# Shaping a minibinder for calmodulin-2

The target is calmodulin-2 from commelinids.

Target sequence: MADQLTDEQIAEFKEAFSLFDKDGDGCITTKELGTVMRSLGQNPTEAELQDMINEVDADGNGTIDFPEFLNLMAKKMKDTDSEEELKEAFRVFDKDQNGFISAAELRHVMTNLGEKLTDEEVDEMIREADVDGDGQINYEEFVKVMMAK

Starting binder: SEEEERLERQARRFELFLRMYEAAVKEQLEEEVGPRASPEQFRRMVRAQIERLVRILEEFMPEVVRSPLFQERYRRLMEEFEESMRERARRR

Predicted structure:
């Protein structure tokens, strides 16, 4: 699995891993796994994290070495299709992990684009994404709007 | 033309998504790795996230991402991103 990664990817993963390898012993704690993965653009669910921890920490010692981490990353990246990758990217916006994005926050970002979108275009996009009109946007619907022709 | 107008709308939507994503990723990474990462490491992590999203968007709609309409918008976005990272480094 790790052999499907480029040298550039491995170097990137090593850099992020090393930020959390406090003692320089080549290991991170299982508690840090999610943070390291998020620093590299992955957004595993709590269930996925628990499965990964169970896979590599059979002894319950609470540590993950770099080869184990590489294999977990390679498997995650291989098993995720492009649509799921896009939804994973949107989870960055969903701090409450409730499947919704704040319409007010999106509008604020959109209006700061200056002359790139009109207020009418921004309103239409938010209205299409905010199906219930409650100020919260379902990110599956937002993805569909962003990909519409 | 009608096709050109559609590409422009789609390029604007992708740029918007990238800008929103950049802002959110900066916030998340600042909280999670900001105290640990050097300014250069932080910049590379955020940049890698932006580039990953562009690759995902290209898989879905290569005609939009590869268009000059999008590429010019992306070039400007990345110039602004790089300047923001230099400014952040000066505050540290």
């Amino acid at each position: 699995m790790a052999d499907q990664l480029t040298d550039e990817q491995i170097a990137e993963f090593k850099e992020a891993f090393s930020l959390f390898d406090k003692d320089g012993d080549g290991c991170i704690t299982t508690k840090e796994l999610g943070t390291v993965m998020r620093s590299l653009g992955q957004n595993p669910t709590e269930a996925e994290l628990q499965d990964m921890i169970n896979e590599v920490d059979a002894d319950g010692n609470g540590t993950i070495d770099f080869p184990e981490f590489l294999n977990l990353m390679a498997k995650k990246m291989k098993d995720t299709d492009s649509e799921e990758e896009l939804k994973e990217a949107f989870r960055v916006f969903d701090k409450d992990q409730n499947g919704f994005i704040s319409a007010a926050e999106l509008r604020h970002v959109m209006t700061n684009l200056g002359e790139k979108l009109t207020d009418e275009e921004v309103d239409e996009m938010i209205r299409e994404a905010d199906v219930d009109g409650d100020g919260q946007i379902n990110y599956e619907e937002f993805v569909k709007v962003m990909m519409a022709k | 033309s009608e096709e050109e107008e559609r590409l422009e709308r789609q390029a604007r939507r992708f740029e918007l998504f990238l800008r929103m994503y950049e802002a959110a990723v900066k916030e998340q990474l600042e909280e999670e790795v900001g105290p640990r990462a050097s300014p250069e490491q932080f910049r590379r992590m955020v940049r890698a996230q932006i580039e990953r999203l562009v690759r995902i968007l290209e898989e879905f709609m290569p005609e939009v991402v590869r268009s000059p309409l999008f590429q010019e918008r992306y070039r400007r976005l990345m110039e602004e991103f790089e300047e923001s990272m230099r400014e952040r480094a000066r505050r540290r």

All structures and binding effects here are computed estimates, untested by experiment.

## Side chains along two binder helices

Round 1 makes the change V33→A in the binder's first helix, where the valine rests against target F20. The predicted binding outlook is likely neutral. Alanine only grazes F20, suggesting that this contact contributes little. The starting binder remains the working design.

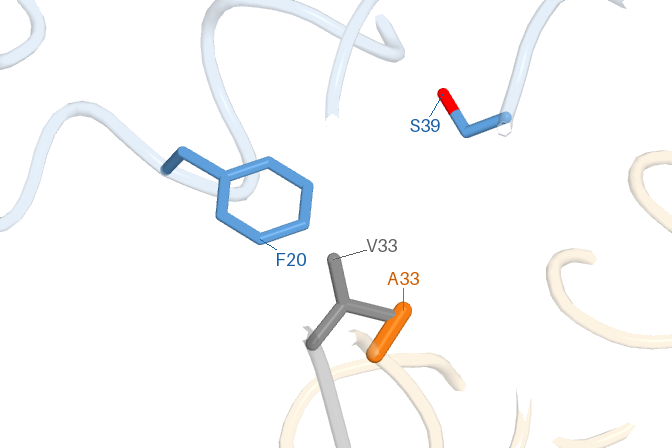
V33→A beside target F20 and S39, with the old side chain gray, the new one orange and target residues blue. Throughout, dashed lines are the polar contacts of just the one model drawn; the discussion ignores those that don't recur across predictions.

Round 2 tries R52→Y in the second helix, replacing an arginine that skims target G41 and Q42. With this change, the binder is expected to bind about equally well. Tyrosine lies against G41 and hydrogen-bonds to target E88, but binder M45 loses contacts, perhaps offsetting the gain. R52 stays.

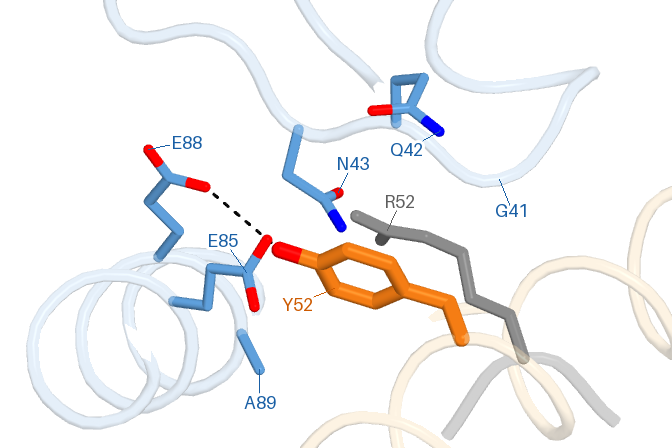
R52→Y with target G41, Q42 and E88.

Round 3 pairs M20→F with A48→V. The methionine sits among target F93, L106, V109, M110 and F142, while the alanine just reaches target E12. The pair seems inconsequential for predicted binding. Phenylalanine trades V109 and F142 for target L117 and M125, and valine meets E12 more fully. The hydrophobic pocket apparently accepts a ring without rewarding it, and neither change is kept.

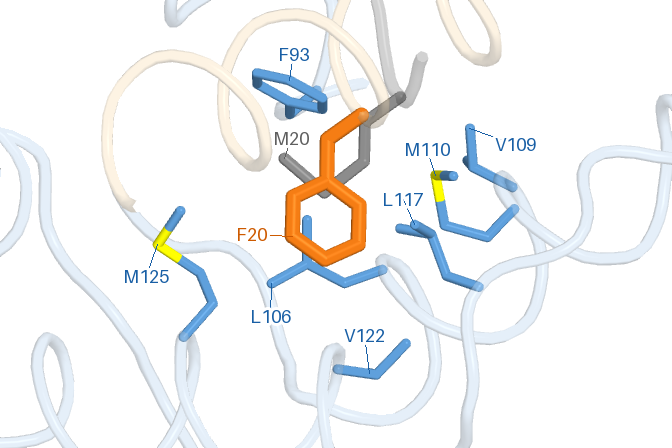
M20→F among target F93, L106, M110, L117 and M125.

Round 4 combines A24→H, at an alanine facing target V92 and F93, with R44→V, at an arginine salt-bridged to target E15. Modeling suggests that the binder loses affinity. Histidine adds target V109 and a hydrogen bond to the V92 backbone, while valine gives up the salt bridge. Either that loss or a bulky polar ring in a greasy spot could be responsible. Both changes are dropped.

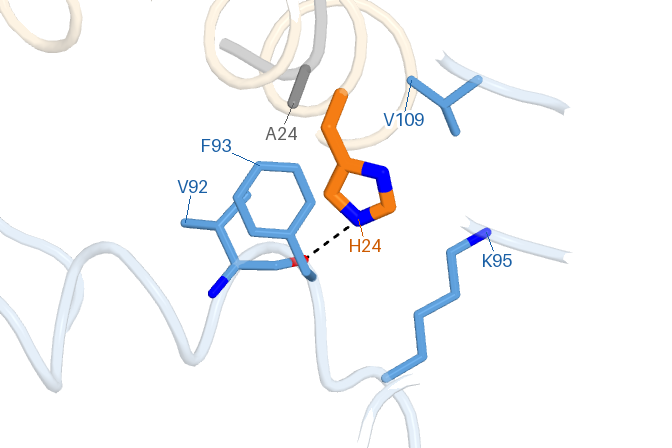
A24→H near target V92, F93 and V109.

Round 5 changes that same arginine alone, with R44→F. The computed outlook for binding is likely neutral, and R44 stays. Phenylalanine finds no stable partner, so the E15 salt bridge looks dispensable. This casts suspicion on H24 in round 4, although valine at 44 is never tested alone.

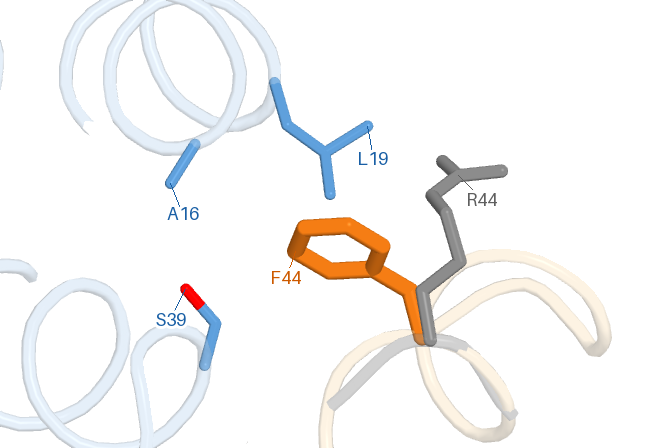
R44→F near target A16, L19 and S39, with the old binder superimposed on the new pose.

Round 6 makes Q41→N and L53→W. The glutamine leans on target E15, and the leucine brushes target L86 and A89. If both are changed, the binder is predicted to bind worse. The shorter asparagine withdraws from E15, while tryptophan presses against L86 and A89. Binder F17 loses L86, so the large ring may crowd its neighbors, but the two effects cannot be separated. Neither is kept.

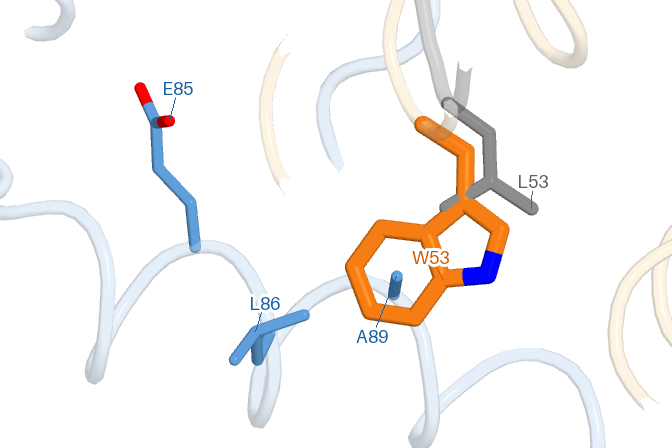
L53→W beside target E85, L86 and A89.

## The middle of the first helix

Round 7 applies M20→V to the pocket methionine and Y21→F to a tyrosine lying on target A89 and V92. In the model, the pair appears to make little difference to binding. Valine retains target F93 and L106 and picks up M125, while phenylalanine keeps the tyrosine's partners and adds F93. The hydroxyl seems unnecessary, but the working design stays as it is.

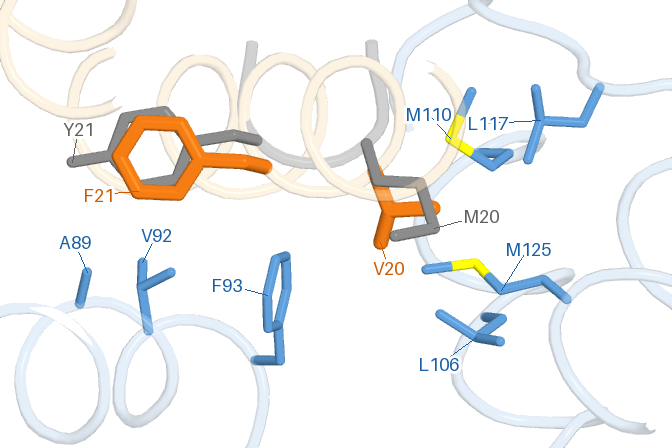
M20→V and Y21→F with target A89, V92, F93 and L106.

Round 8 trims the same methionine further with M20→A. Modeling suggests that the binder retains its affinity. Alanine reaches only target F93 and M110, while binder F17 and Y21 pick up nearby aromatic contacts that may compensate. Position 20 evidently tolerates nonpolar side chains of very different sizes. M20 remains.

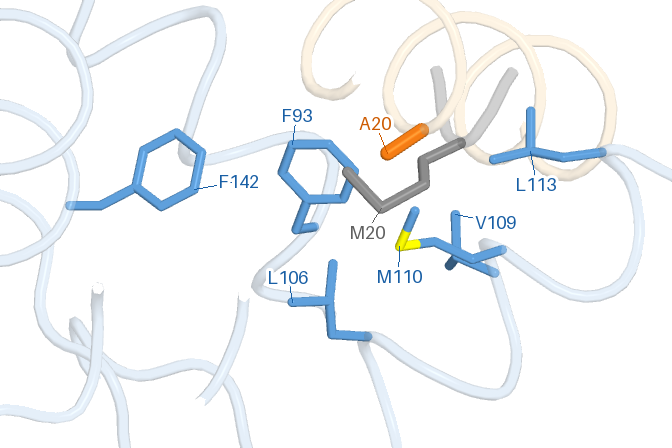
M20→A among target F93, L106, V109 and M110.

## The stretch around target S82 and M146

Round 9 joins L53→A, at the leucine brushing target L86 and A89, with E59→Q. This glutamate hydrogen-bonds to target S82 but lies near the like charge of target E85. The predicted effect on binding is likely neutral. Alanine loses touch with the target, while glutamine keeps the hydrogen bond without the repulsion. The effects may be small or may cancel, and neither change is adopted.

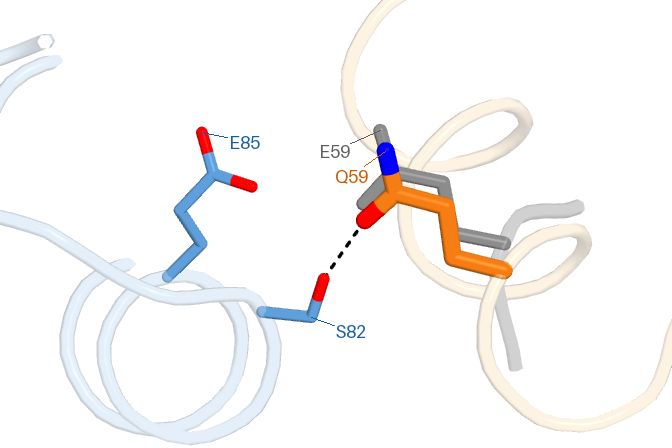
E59→Q beside target S82 and E85.

Round 10 makes F14→W and F60→L. Both phenylalanines touch target M147, and F60 also meets target S82, E83 and L86. With these changes, the binder is expected to bind better. Tryptophan shifts to target M146, leucine keeps the same partners, and binder I56 and L57 gain contacts with S82 and L86, respectively. The second helix may now seat more closely, though neither change can be credited alone. Both enter the working design.

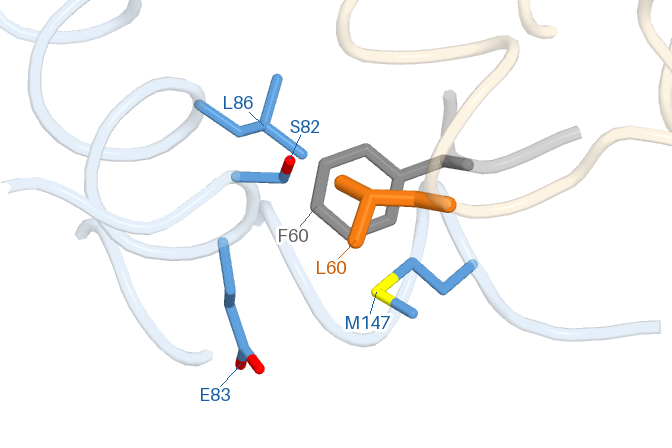
F60→L with target S82, E83, L86 and M147.

Round 11 tries R13→E and Q28→P. The arginine lies against target M146 and hydrogen-bonds to the backbone of target V145 and A148, while the glutamine touches target R38 and V92. The pair seems highly unfavorable to predicted binding, and both are discarded. No reliable bound arrangement emerges, so there are no new contacts to read. Glutamate cannot donate arginine's hydrogen bonds and brings negative charge to an acidic target, while proline tends to break helices. Either could be enough.

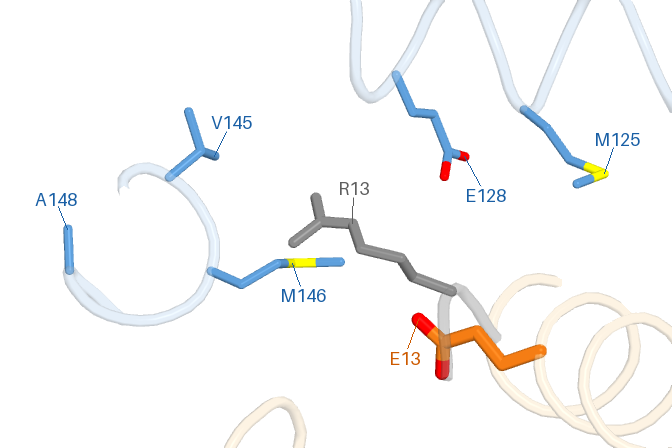
R13→E with target E128, V145, M146 and A148.

Round 12 combines W14→F, at the tryptophan on target M146, with Y21→K, at the tyrosine on target A89 and V92. Modeling suggests a loss of affinity. Phenylalanine returns to target M147, and lysine makes only glancing contact with A89, V92 and target F93. A charged side chain probably suits this nonpolar patch poorly, but undoing W14 may also cost something. W14 and Y21 stay.

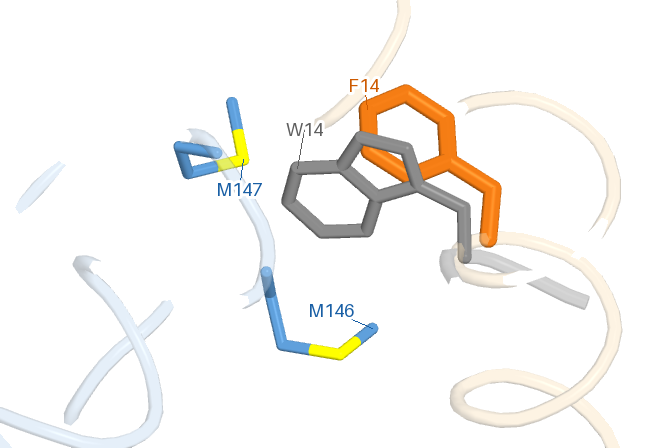
W14→F beside target M146 and M147.

## Contacts across both target lobes

Round 13 makes F17→W and E32→L. The phenylalanine sits among target F90, F93, F142 and M146, while the glutamate touches target T35 and forms a salt bridge with target R38. The predicted binding outlook is likely positive. Tryptophan keeps the old partners and extends to target L106 and M125. Leucine gives up the salt bridge but lies along T35, R38 and target S39. Fuller pocket filling and added nonpolar contact are both plausible reasons, and the pair is carried forward.

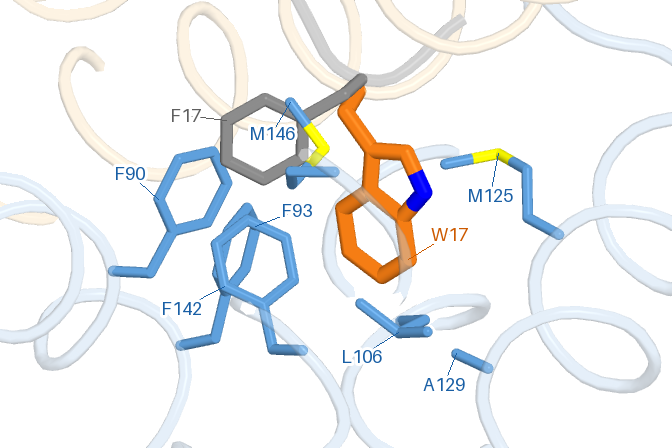
F17→W among target F90, F93, L106, M125, F142 and M146.

Round 14 tests Q49→R, at a glutamine that hydrogen-bonds to the backbone of target S39 and touches target L40 and G41. If this change is made, the binder is predicted to bind better. Arginine makes the same contacts, so they do not explain the gain. Its positive charge may suit the acidic target, and new hydrogen bonds from binder Q10 and R13 to the backbone of target M146 may help. R49 joins the working design.

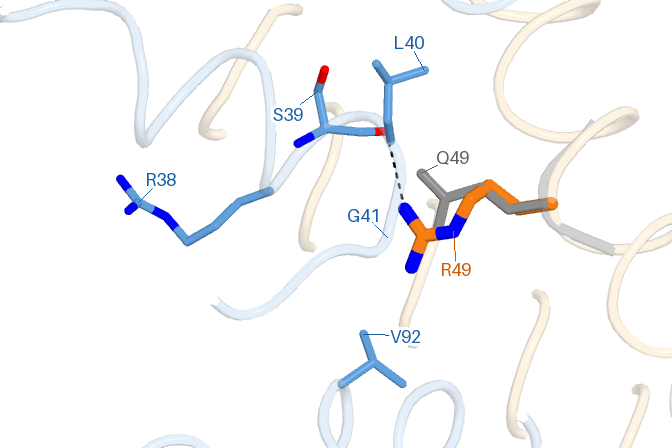
Q49→R near target R38, S39, L40 and G41.

Round 15 pairs M45→Y with L60→Q. The methionine contacts target A16 and L19, and the leucine contacts target S82, E83, L86 and M147. This pair appears strongly unfavorable to modeled binding. Tyrosine swaps A16 for target E15, while glutamine loses E83 and L86. Nonpolar contact is probably weakened at both ends of the second helix, with each change's share unknown. Both are rejected.

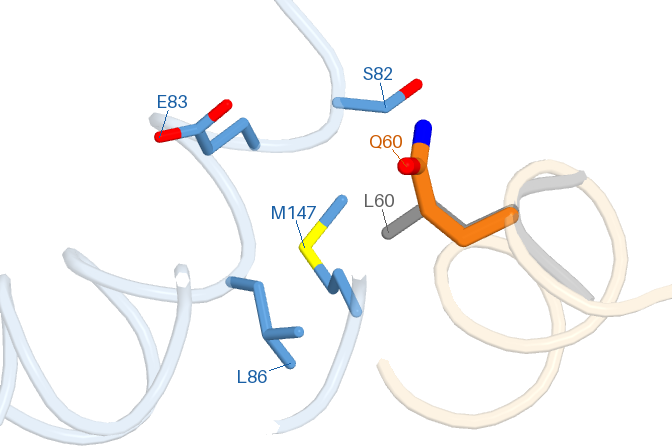
L60→Q with target S82, E83, L86 and M147.

Round 16 makes M20→N in the hydrophobic pocket and I56→Y at an isoleucine touching target S82, E85 and L86. Modeling suggests that affinity falls. Asparagine reaches only target F93 and M110, while tyrosine hydrogen-bonds to E85 but loses L86. Alanine was tolerated at 20 in an earlier background, so burying a polar amide is a likelier problem than small size. Binder L60 also loses L86, which may matter too. Neither change is kept.

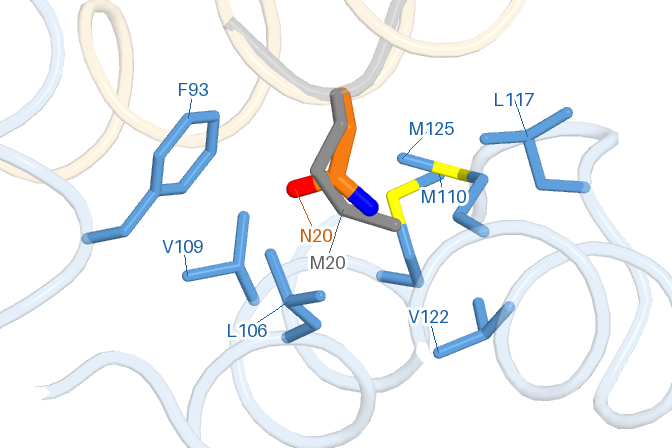
M20→N among target F93, L106, V109, M110 and M125.

Round 17 tries L57→V, shortening a leucine that rests on target L86. The computed binding outlook is likely neutral. Valine scarcely reaches L86, but binder W14 now contacts it and may make up the difference. L57 stays.

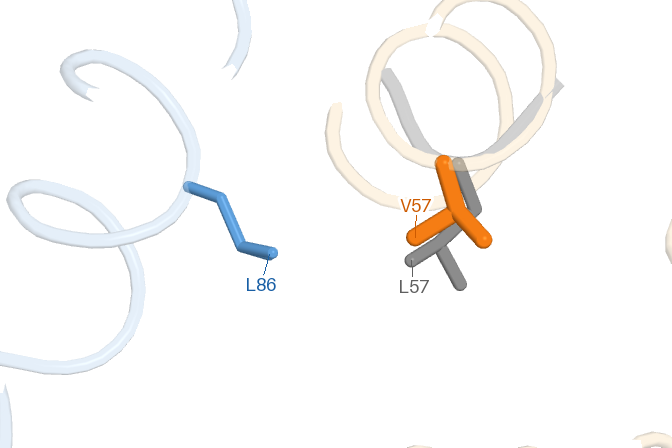
L57→V beside target L86.

## The whole interface

The best design is the working design from round 14, carrying F14→W, F17→W, E32→L, Q49→R and F60→L. It is predicted to bind far better than the starting binder, with a confidently modeled interface.

Final binder: SEEEERLERQARRWELWLRMYEAAVKEQLEELVGPRASPEQFRRMVRARIERLVRILEELMPEVVRSPLFQERYRRLMEEFEESMRERARRR

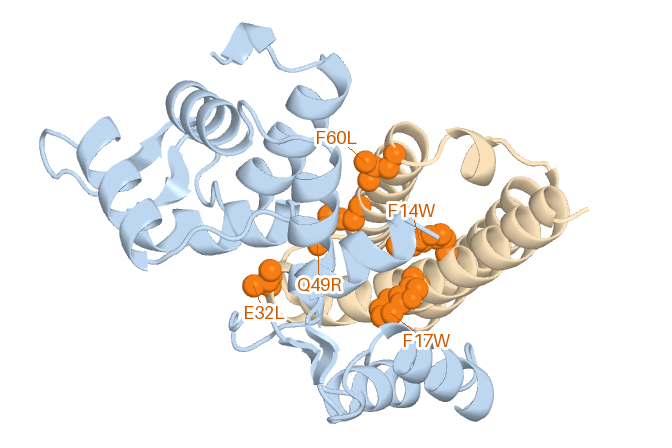
The final complex, with the target pale blue, the binder pale orange and side chains that differ from the start as orange spheres.

The predictions favor a hydrophobic first helix, with binder W17 deep among target F90, F93, L106, M125 and F142, and W14 against target F90 and M146. They favor a nonpolar residue at binder position 20, with latitude in size, an aromatic ring at 21 and alanine at 24. Binder I56 and L60 cover target L86, while binder L32 and M45 provide nonpolar contact with the other lobe. Most of these preferences come from paired changes and are therefore tentative.

Among polar positions, the models favor arginine at binder 49, the only improvement isolated, and keeping binder R13 near target E128 and the M146 backbone. Binder positions 33, 44, 52 and 57 tolerate the single changes tried. The predictions argue against polar or charged side chains at binder 20, 21, 24 and 60, and suggest caution with bulky rings at 45, 53 and 56. Above all, they disfavor glutamate at 13 combined with proline at 28, and tyrosine at 45 combined with glutamine at 60.